The target is a DUF6171 family protein from Clostridium.

Target sequence: MDSSCKRCLIQDSINNKYYKTVLEYINSLDASIKTDDTTYKLRLSLCKECDFLINGICNQCGCFVEIRACKKDNYCPNINSKW

Starting antibody Fv, with heavy (HC) and light (LC) chains each numbered sequentially: VH: QVQLQESGPGLVKPSETLSLTCTVSGGSISNVLYYWGWIRQPPGKGLEWIGSILALGNTFYNPSLKSRVTISVDTSKNQFSLKMNSMTAADTAVYYCARSPAPGLDKYSPSFSIEFDYWGQGTLVTVSS VL: QSALTQPPSVSGAPGQRVAISCTGSSATIGARNSVHWYQQLPRTAPKLLIYGNSNRPSGVPDRFSGSQSGTSASLVITGLQPEDEADYFCQSRYVGRNIIVFGTGTKVTVL

This is the structural model for those sequences.
């Protein structure tokens, strides 16, 4: 239960089966709602510098950052927005 | 179709711990795209969110209740549970379990949507000597 | 003090329009979060009625509509029917946080 990984994306986690679910969801999305790869990687790098990132989840909103960051119209939920 | 069913004692003595279980059928609690939550409603009053959990173990609690609440998940039984310590008469309520899509799953909106789309039928818990 | 305030009751005759306000603050209602609405018939669990401010789940009649403006939200029922007599709750979360709040609830009475 408490195998927390601070500043870790779900893809960096030992819980490989959960990453497959997240990746399958991302791959199911229409290309028109996804952001470009450069923006995606930038958003993820900013989340990895954030203390609210635990096990791939942003503890501010409860969302997977890999899912949130890949949608072009999404934004960081932090009051001091990181992206 | 996902169904949720609460189970546990209907009567709890003051100062004791409430223990409730929600059994999920028609879907998997291991699906990390959904949160599993507890909400309560005192008789004749409004709804109060207690907390929510992902299968990964990430939990979020109502700050007013956090000091005495623990939510846990048992993926092998497809269940999640609520423990609430130090019960008082003010904790008498109908307790519901419910499912919520994780925020950010909407394909076409940037909304931080956290809505409860499936609810259990509720179980009345009375705190009485 | 509740974070989301609703009128305790509203009433209307069959066929009329009723509106239920949900008043919050910049911490609970705004551009960065959405308001959801639940219908609770007597002695039943709440049922999701409106999500994301204005979307109806499958099976919810189009006489139910939702909107959000500023720090407030509104549920409107047009063509009021006797079966609409119920309690209605708005729900949101604190901006940028996974902390859920429900409105104080409104009893709709059909005259």
């Amino acid at each position: 239960m408490d195998s927390s990984c601070k500043r870790c994306l779900i893809q960096d986690s030992i819980n490989n089966k959960y990453y497959k679910t997240v990746l399958e969801y991302i791959n199911s999305l229409d290309a028109s709602i996804k952001t470009d790869d450069t923006t995606y990687k930038l958003r993820l790098s900013l989340c990895k510098e954030c203390d609210f990132l635990i096990n791939g989840i942003c503890n501010q909103c409860g969302c997977f950052v890999e899912i949130r960051a890949c949608k072009k119209d999404n934004y960081c939920p932090n009051i001091n927005s990181k992206w | 179709q996902v169904q949720l069913q609460e189970s546990g004692p209907g009567l709890v003595k003051p100062s004791e711990t409430l223990s409730l279980t929600c059994t999920v059928s028609g879907g998997s609690i291991s699906n990390v795209l959904y949160y599993w939550g507890w909400i309560r409603q005192p008789p004749g009053k409004g709804l109060e969110w207690i907390g929510s959990i992902l299968a990964l173990g990430n939990t979020f609690y109502n700050p007013s209740l956090k000091s005495r609440v623990t939510i846990s998940v048992d993926t092998s039984k497809n269940q999640f549970s609520l423990k609430m310590n130090s019960m008082t008469a003010a904790d008498t309520a109908v307790y519901y379990c419910a499912r919520s899509p994780a925020p950010g799953l909407d394909k076409y909106s940037p909304s931080f949507s956290i809505e409860f789309d499936y609810w259990g039928q509720g179980t009345l818990v009375t705190v009485s000597s | 003090q509740s974070a989301l305030t609703q009128p305790p009751s509203v009433s209307g005759a069959p066929g009329q329009r009723v509106a239920i306000s949900c008043t919050g603050s910049s911490a609970t209602i705004g551009a960065r979060n959405s308001v959801h609405w639940y219908q609770q018939l007597p002695r039943t669990a709440p049922k999701l009625l409106i999500y994301g401010n204005s979307n109806r789940p499958s099976g919810v009649p189009d006489r139910f509509s939702g909107s959000q403006s500023g720090t407030s939200a509104s549920l409107v029922i047009t063509g009021l029917q006797p079966e609409d007599e119920a309690d209605y709750f708005c729900q949101s979360r604190y901006v940028g946080r996974n902390i859920i709040v429900f409105g104080t609830g409104t009893k709709v009475t059909v005259l």

All structures and binding outcomes here come from computation, not experiment.

For the HC P103A/G104N/K107P variant, the predicted strength of binding persists, and the starting design remains the running best. In CDR-H3, Ala103 loosens proline's packing on the target's Gly62 and Cys63, and Pro107 gives up lysine's packing on target Leu29. HC Asn104 keeps the backbone hydrogen bond to target Lys71. The weakened contacts may be minor, or offset by small gains elsewhere.

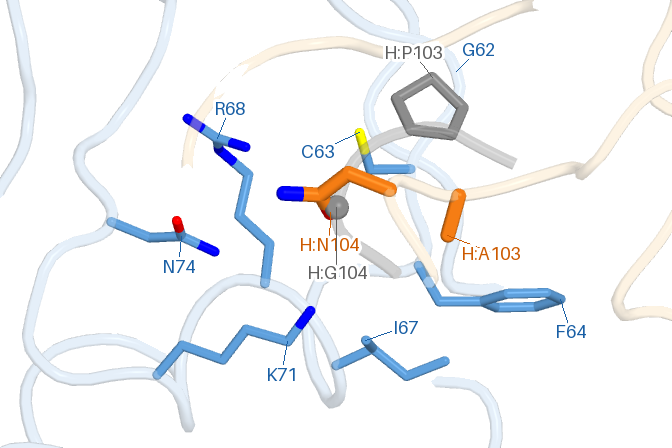
HC G104N and P103A near target Gly62, Cys63 and Lys71, with old side chains gray, new ones orange and target residues blue. Throughout, dashed lines are the polar contacts of just the one model drawn; the text follows the consensus of the predictions, so the two can differ.

The binder bearing HC L56W/G104K/L105Q is predicted to engage the target far less tightly than the running best does. In CDR-H2, Trp56 keeps leucine's contacts with target Ile10 and Tyr18 but loses Phe64. HC Lys104 forfeits the backbone bond to target Lys71 and plausibly brings unwelcome positive charge to a basic region. HC Gln105 bonds to target Arg68 but abandons Tyr25 and Ile67.

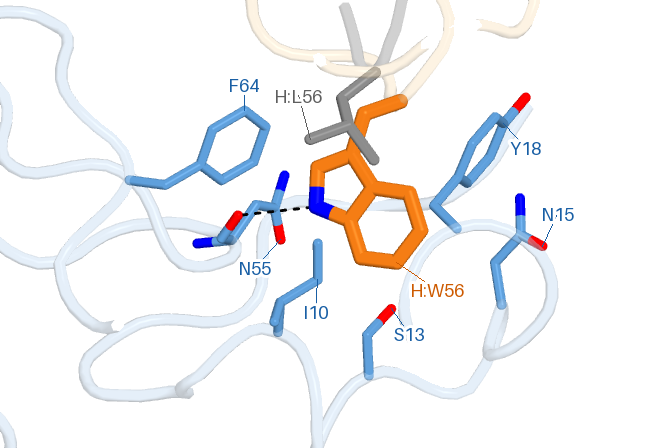
HC L56W beside target Ile10, Tyr18 and Phe64.

Looking at HC L54F/A55T/G104S, the predicted verdict on binding is unfavorable. In CDR-H2, Phe54 rests on target Ile57 and Phe64 as leucine does, and Thr55, like alanine, only grazes Tyr18. HC Ser104 retains the bond to target Lys71 and adds packing on Cys63 and Arg68. These contacts do not explain the decline.

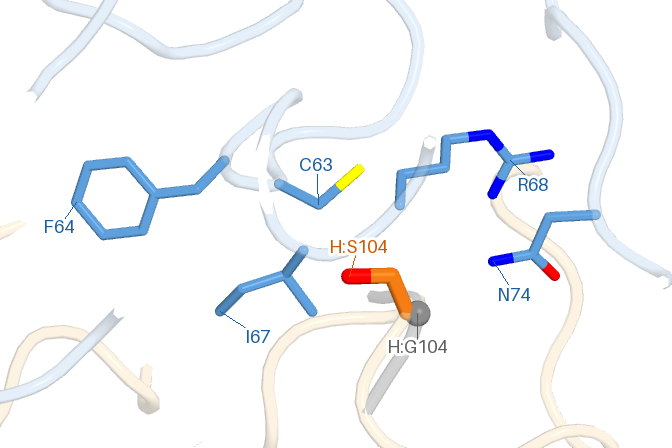
HC G104S beside target Cys63, Ile67 and Arg68.

Were the binder to take on HC S111G, the expected result would be essentially no change in binding. This CDR-H3 serine has no lasting contact, and glycine merely brushes target Tyr75. Neighboring HC Pro110 loses its packing on target Asp73 at little apparent cost. The change is not kept.

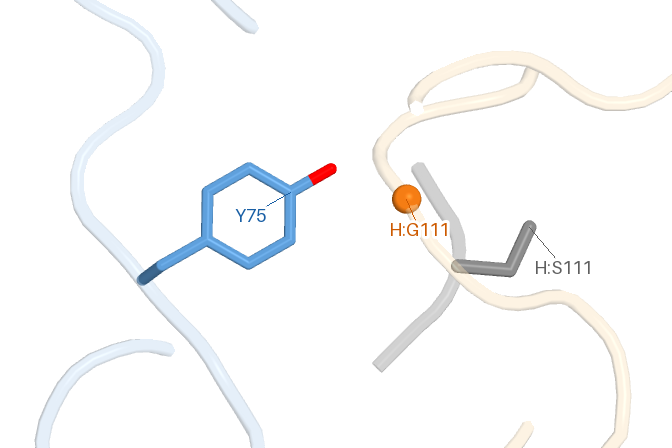
HC S111G near target Tyr75.

For the HC Y35L variant, the predicted strength of binding grows, making it the running best. In CDR-H1, Tyr35 packs on target Gly62 and hydrogen-bonds to its backbone, whereas leucine makes no stable contact. Elsewhere, HC Asn58 gains a bond to target Asn55 and HC Phe112 reaches Cys61, while some other packing lapses. The smaller side chain may let the loops settle differently, but both gains also appear in variants that do not improve, so the cause is uncertain.

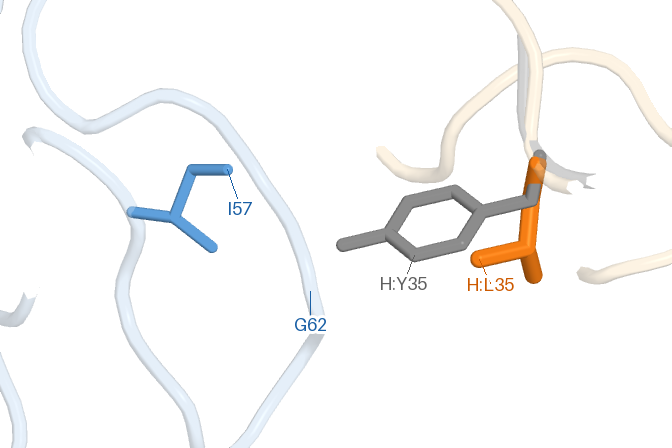
HC Y35L near target Ile57 and Gly62.

The binder bearing HC P103E with LC G96I/N98D is modelled to engage the target far less tightly than the running best does. HC Glu103 trades packing on target Gly62 for Ile67 and a salt bridge to Lys71, while HC Leu105 loses its bond to Tyr25 and its packing on Ile67. In CDR-L3, Ile96 hardly reaches the target, and Asp98 loses asparagine's backbone bond to target Gln60. The new salt bridge apparently cannot make up for disruption in both loops.

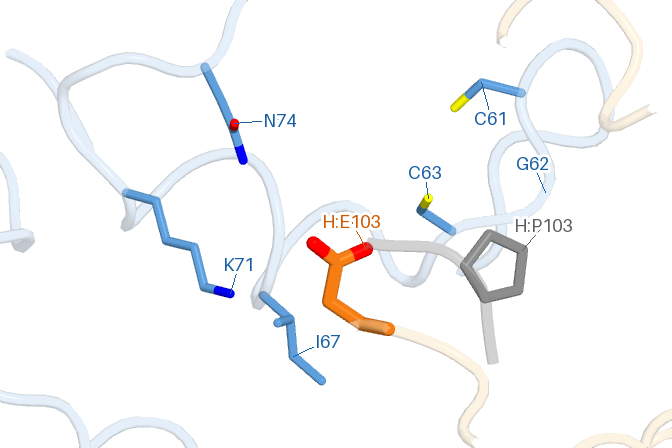
HC P103E near target Gly62, Ile67 and Lys71.

Looking at HC N58Q with LC G96W/R97N, the computed verdict is neutral, and the running best stands. In CDR-H2, Gln58 keeps the bond to the backbone of target Ile54 and the packing on Ile57, but loses asparagine's bonds to Asn55 and Asn59. LC Trp96 adds a backbone bond to target Gln60 and packing on Ile79, while LC Asn97 stays as peripheral as the arginine. Gains and losses may cancel.

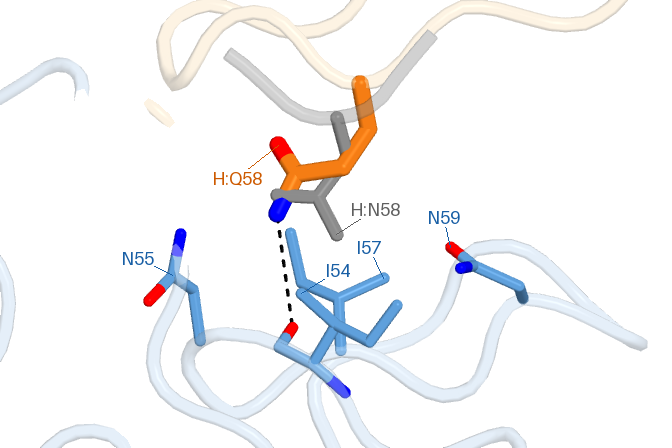
HC N58Q beside target Ile54, Asn55, Ile57 and Asn59.

Were the binder to take on HC L54F/L56R/L105A, the predicted result would be a large loss of binding. HC Phe54 extends its packing from target Ile57 to Gly62 and Phe64. However, HC Arg56 loses leucine's hold on target Ile10 and Phe64, and HC Ala105 keeps the backbone bond to Tyr25 without packing on that ring or on Ile67. Removing two leucines from hydrophobic surfaces is a likely cause.

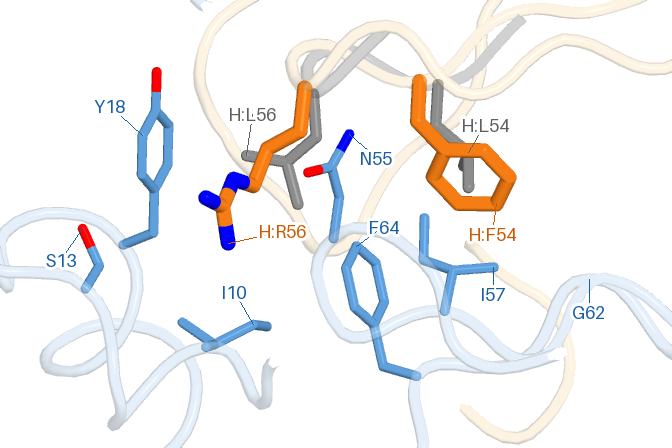
HC L56R and L54F near target Ile10, Tyr18, Ile57 and Phe64.

For the variant combining HC F112Y with LC R32G/G96N, the predicted strength of binding shrinks. In CDR-H3, Tyr112 gains hydrogen bonds to target Arg68 and Asn74 but loses phenylalanine's packing on Cys61 and Tyr75. Glycine at LC position 32, in CDR-L1, removes arginine's packing on target Tyr75, although LC Asn96 now contacts Tyr75 and Pro77. Losing the arginine may matter, but this step cannot separate the changes.

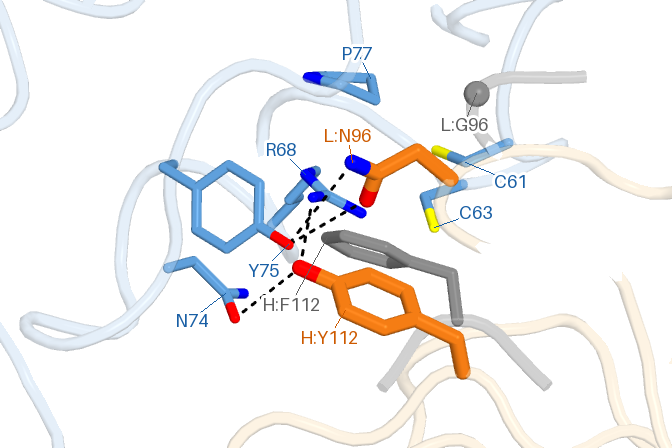
HC F112Y and LC G96N near target Arg68, Asn74, Tyr75 and Pro77.

The binder bearing HC S100E/Y108D with LC V95D is expected to engage the target less tightly than the running best does. None of these CDR-H3 and CDR-L3 positions makes a lasting contact before or after. Still, HC Leu56 loses target Ile10, and HC Asn58 loses its bond to Asn55. The added negative charges may act indirectly, perhaps by altering loop shape.

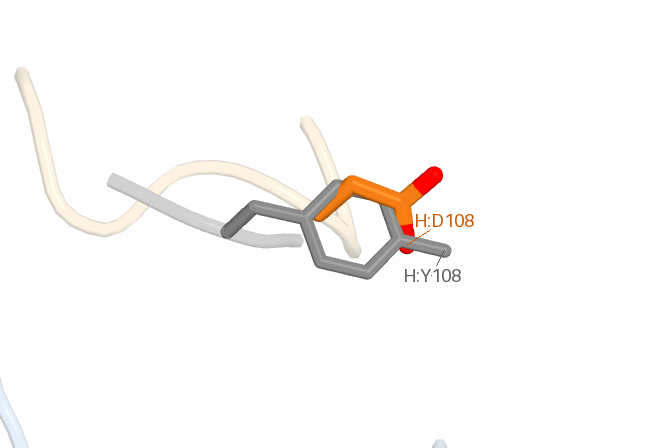
HC Y108D, with no target residue near enough to show.

Looking at HC V32F/L56N/G104M, the predicted verdict is strongly unfavorable. In CDR-H1, Phe32 meets target Tyr18, Thr21 and Phe64 just as valine does, but adjacent HC Leu33 loses Thr21. HC Asn56 gives up leucine's packing, including that on target Ile10, Tyr18 and Phe64. HC Met104 trades the bond to target Lys71 for contact with Ile67. A small polar residue is probably a poor match for the hydrophobic patch under HC position 56.

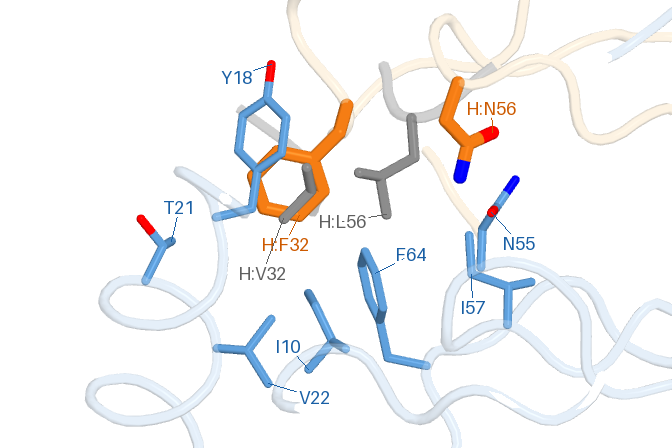
HC L56N and V32F near target Ile10, Tyr18, Thr21 and Phe64.

Were the binder to take on HC D106S, the computed result would be about the same binding, so the change is not kept. Both CDR-H3 residues bond to target Lys71 through their backbone. That bond needs no carboxylate, which probably explains the tolerance.

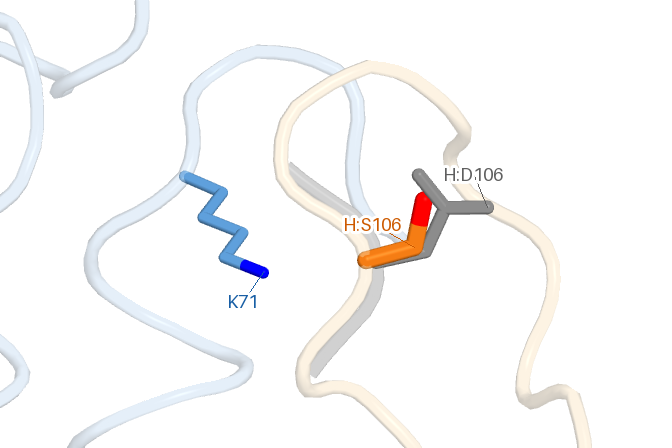
HC D106S beside target Lys71.

For the HC P103F/S109A/F112I variant, the predicted strength of binding falls. HC Phe103 loses proline's contact with target Gly62. HC Ala109 gains a backbone bond to target Lys71, but HC Gly104 loses its own. HC Ile112 only skims target Arg68, whereas phenylalanine packs on Cys61, Cys63, Arg68 and Tyr75. A branched side chain seems a poor substitute for a flat ring here.

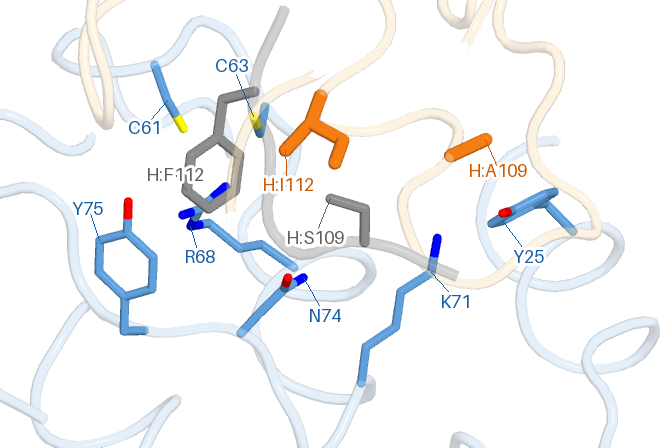
HC F112I and S109A near target Cys63, Arg68, Lys71 and Tyr75.

The binder bearing HC S30D/G104D/I114S is predicted to engage the target more tightly than the running best does, and takes its place. In CDR-H1, Asp30 turns serine's glancing contact into a salt bridge with target Lys17, plus a hydrogen bond and packing with Tyr18. HC Asp104 keeps the backbone bond to target Lys71 and adds salt bridges to Arg68 and Lys71, a bond to Asn74 and packing on Cys63. HC position 114 stays out of contact. Charge complementarity is a plausible explanation, though neither aspartate is tested alone.

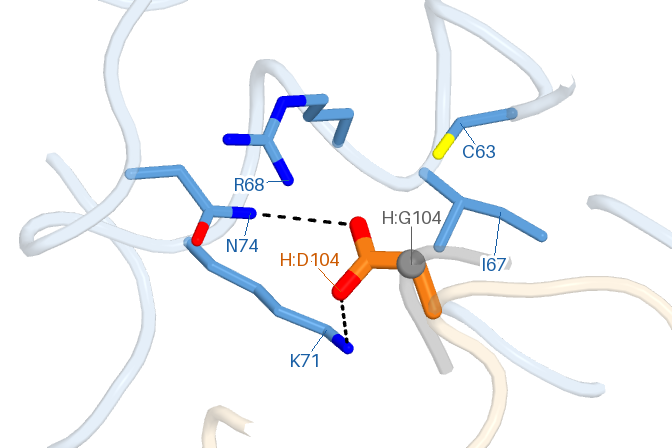
HC G104D beside target Cys63, Arg68, Lys71 and Asn74.

Looking at HC V32I/N58L/K107L, the modelled verdict is strongly unfavorable. HC Ile32 keeps valine's partners. HC Leu58 packs on target Ile57 and Asn59, but lacks the amide that bonds to Ile54, Asn55 and Asn59. HC Leu107 loses lysine's packing on target Tyr25 and Leu29 and its bond to Ser28, and the salt bridge from HC Asp104 to target Arg68 also goes. Since glutamine at HC position 58 and proline at 107 are tolerated in earlier steps, the missing amide is a reasonable suspect.

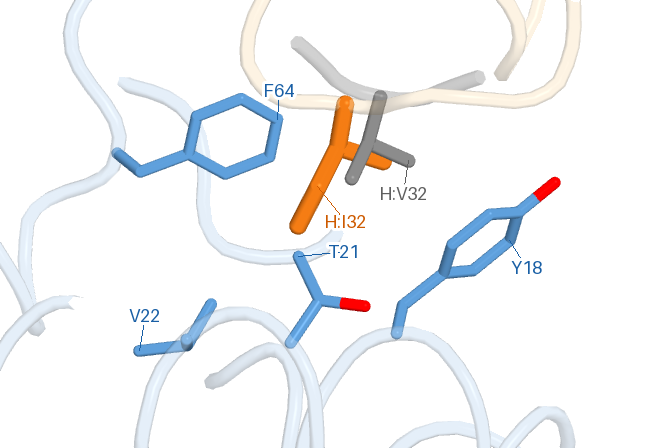
HC V32I beside target Tyr18, Thr21 and Phe64.

Were the binder to take on HC L35Y/A102M/F112Y, the predicted result would be an improvement in binding, and this variant becomes the running best. Restored HC Tyr35 again bonds to and packs on target Gly62. In CDR-H3, Met102 reaches target Cys63 and Phe64, where alanine has no lasting contact. HC Tyr112 leaves Cys63 but bonds to target Arg68 and Asn74, while HC Asp104 loses its salt bridge to Arg68. Because Y35L helps on its own earlier and F112Y appears in a declining variant, methionine's new packing is an attractive explanation, though unproven.

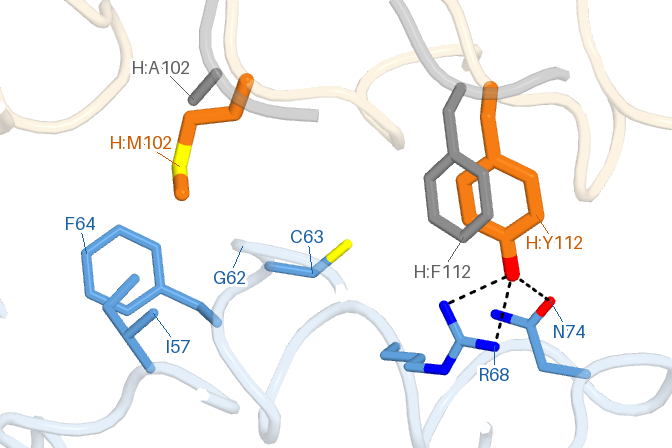
HC F112Y and A102M near target Cys63, Phe64, Arg68 and Asn74.

The best design overall carries HC S30D/A102M/G104D/F112Y/I114S, with HC Tyr35 and the light chain as at the start. It is predicted to bind far better than the starting design, and its interface is modelled with confidence.

Final sequence: VH: QVQLQESGPGLVKPSETLSLTCTVSGGSIDNVLYYWGWIRQPPGKGLEWIGSILALGNTFYNPSLKSRVTISVDTSKNQFSLKMNSMTAADTAVYYCARSPMPDLDKYSPSYSSEFDYWGQGTLVTVSS VL: QSALTQPPSVSGAPGQRVAISCTGSSATIGARNSVHWYQQLPRTAPKLLIYGNSNRPSGVPDRFSGSQSGTSASLVITGLQPEDEADYFCQSRYVGRNIIVFGTGTKVTVL

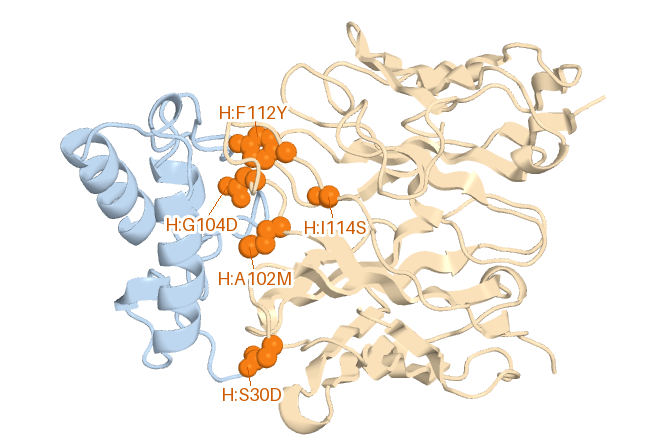
The whole final complex, with the target pale blue, the binder pale orange and side chains that differ from the start as orange spheres.

The predictions favor hydrophobic cover for the target's Ile10, Tyr18, Tyr25, Ile57, Cys63 and Phe64, supplied by HC Val32, Leu33, Leu54, Leu56, Met102 and Leu105. Every variant replacing HC Leu54, Leu56 or Leu105 fares worse, although always alongside other changes. An aromatic ring at HC position 112 suits target Arg68, and an amide at HC position 58 suits the loop around target Ile54. HC position 35 can work as leucine or tyrosine, depending on context.

They also favor aspartate at HC position 30, facing target Lys17, and at 104, near Arg68 and Lys71, although the final model retains only backbone bonding and packing from HC Asp104. Backbone hydrogen bonds from CDR-H3 to target Tyr25 and Lys71, and from LC Asn98 to target Gln60, appear worth preserving. The choices to avoid are long side chains at HC position 104, large or charged ones at 103, polar or bulky replacements for the interface leucines, and acidic residues with no partner on the target.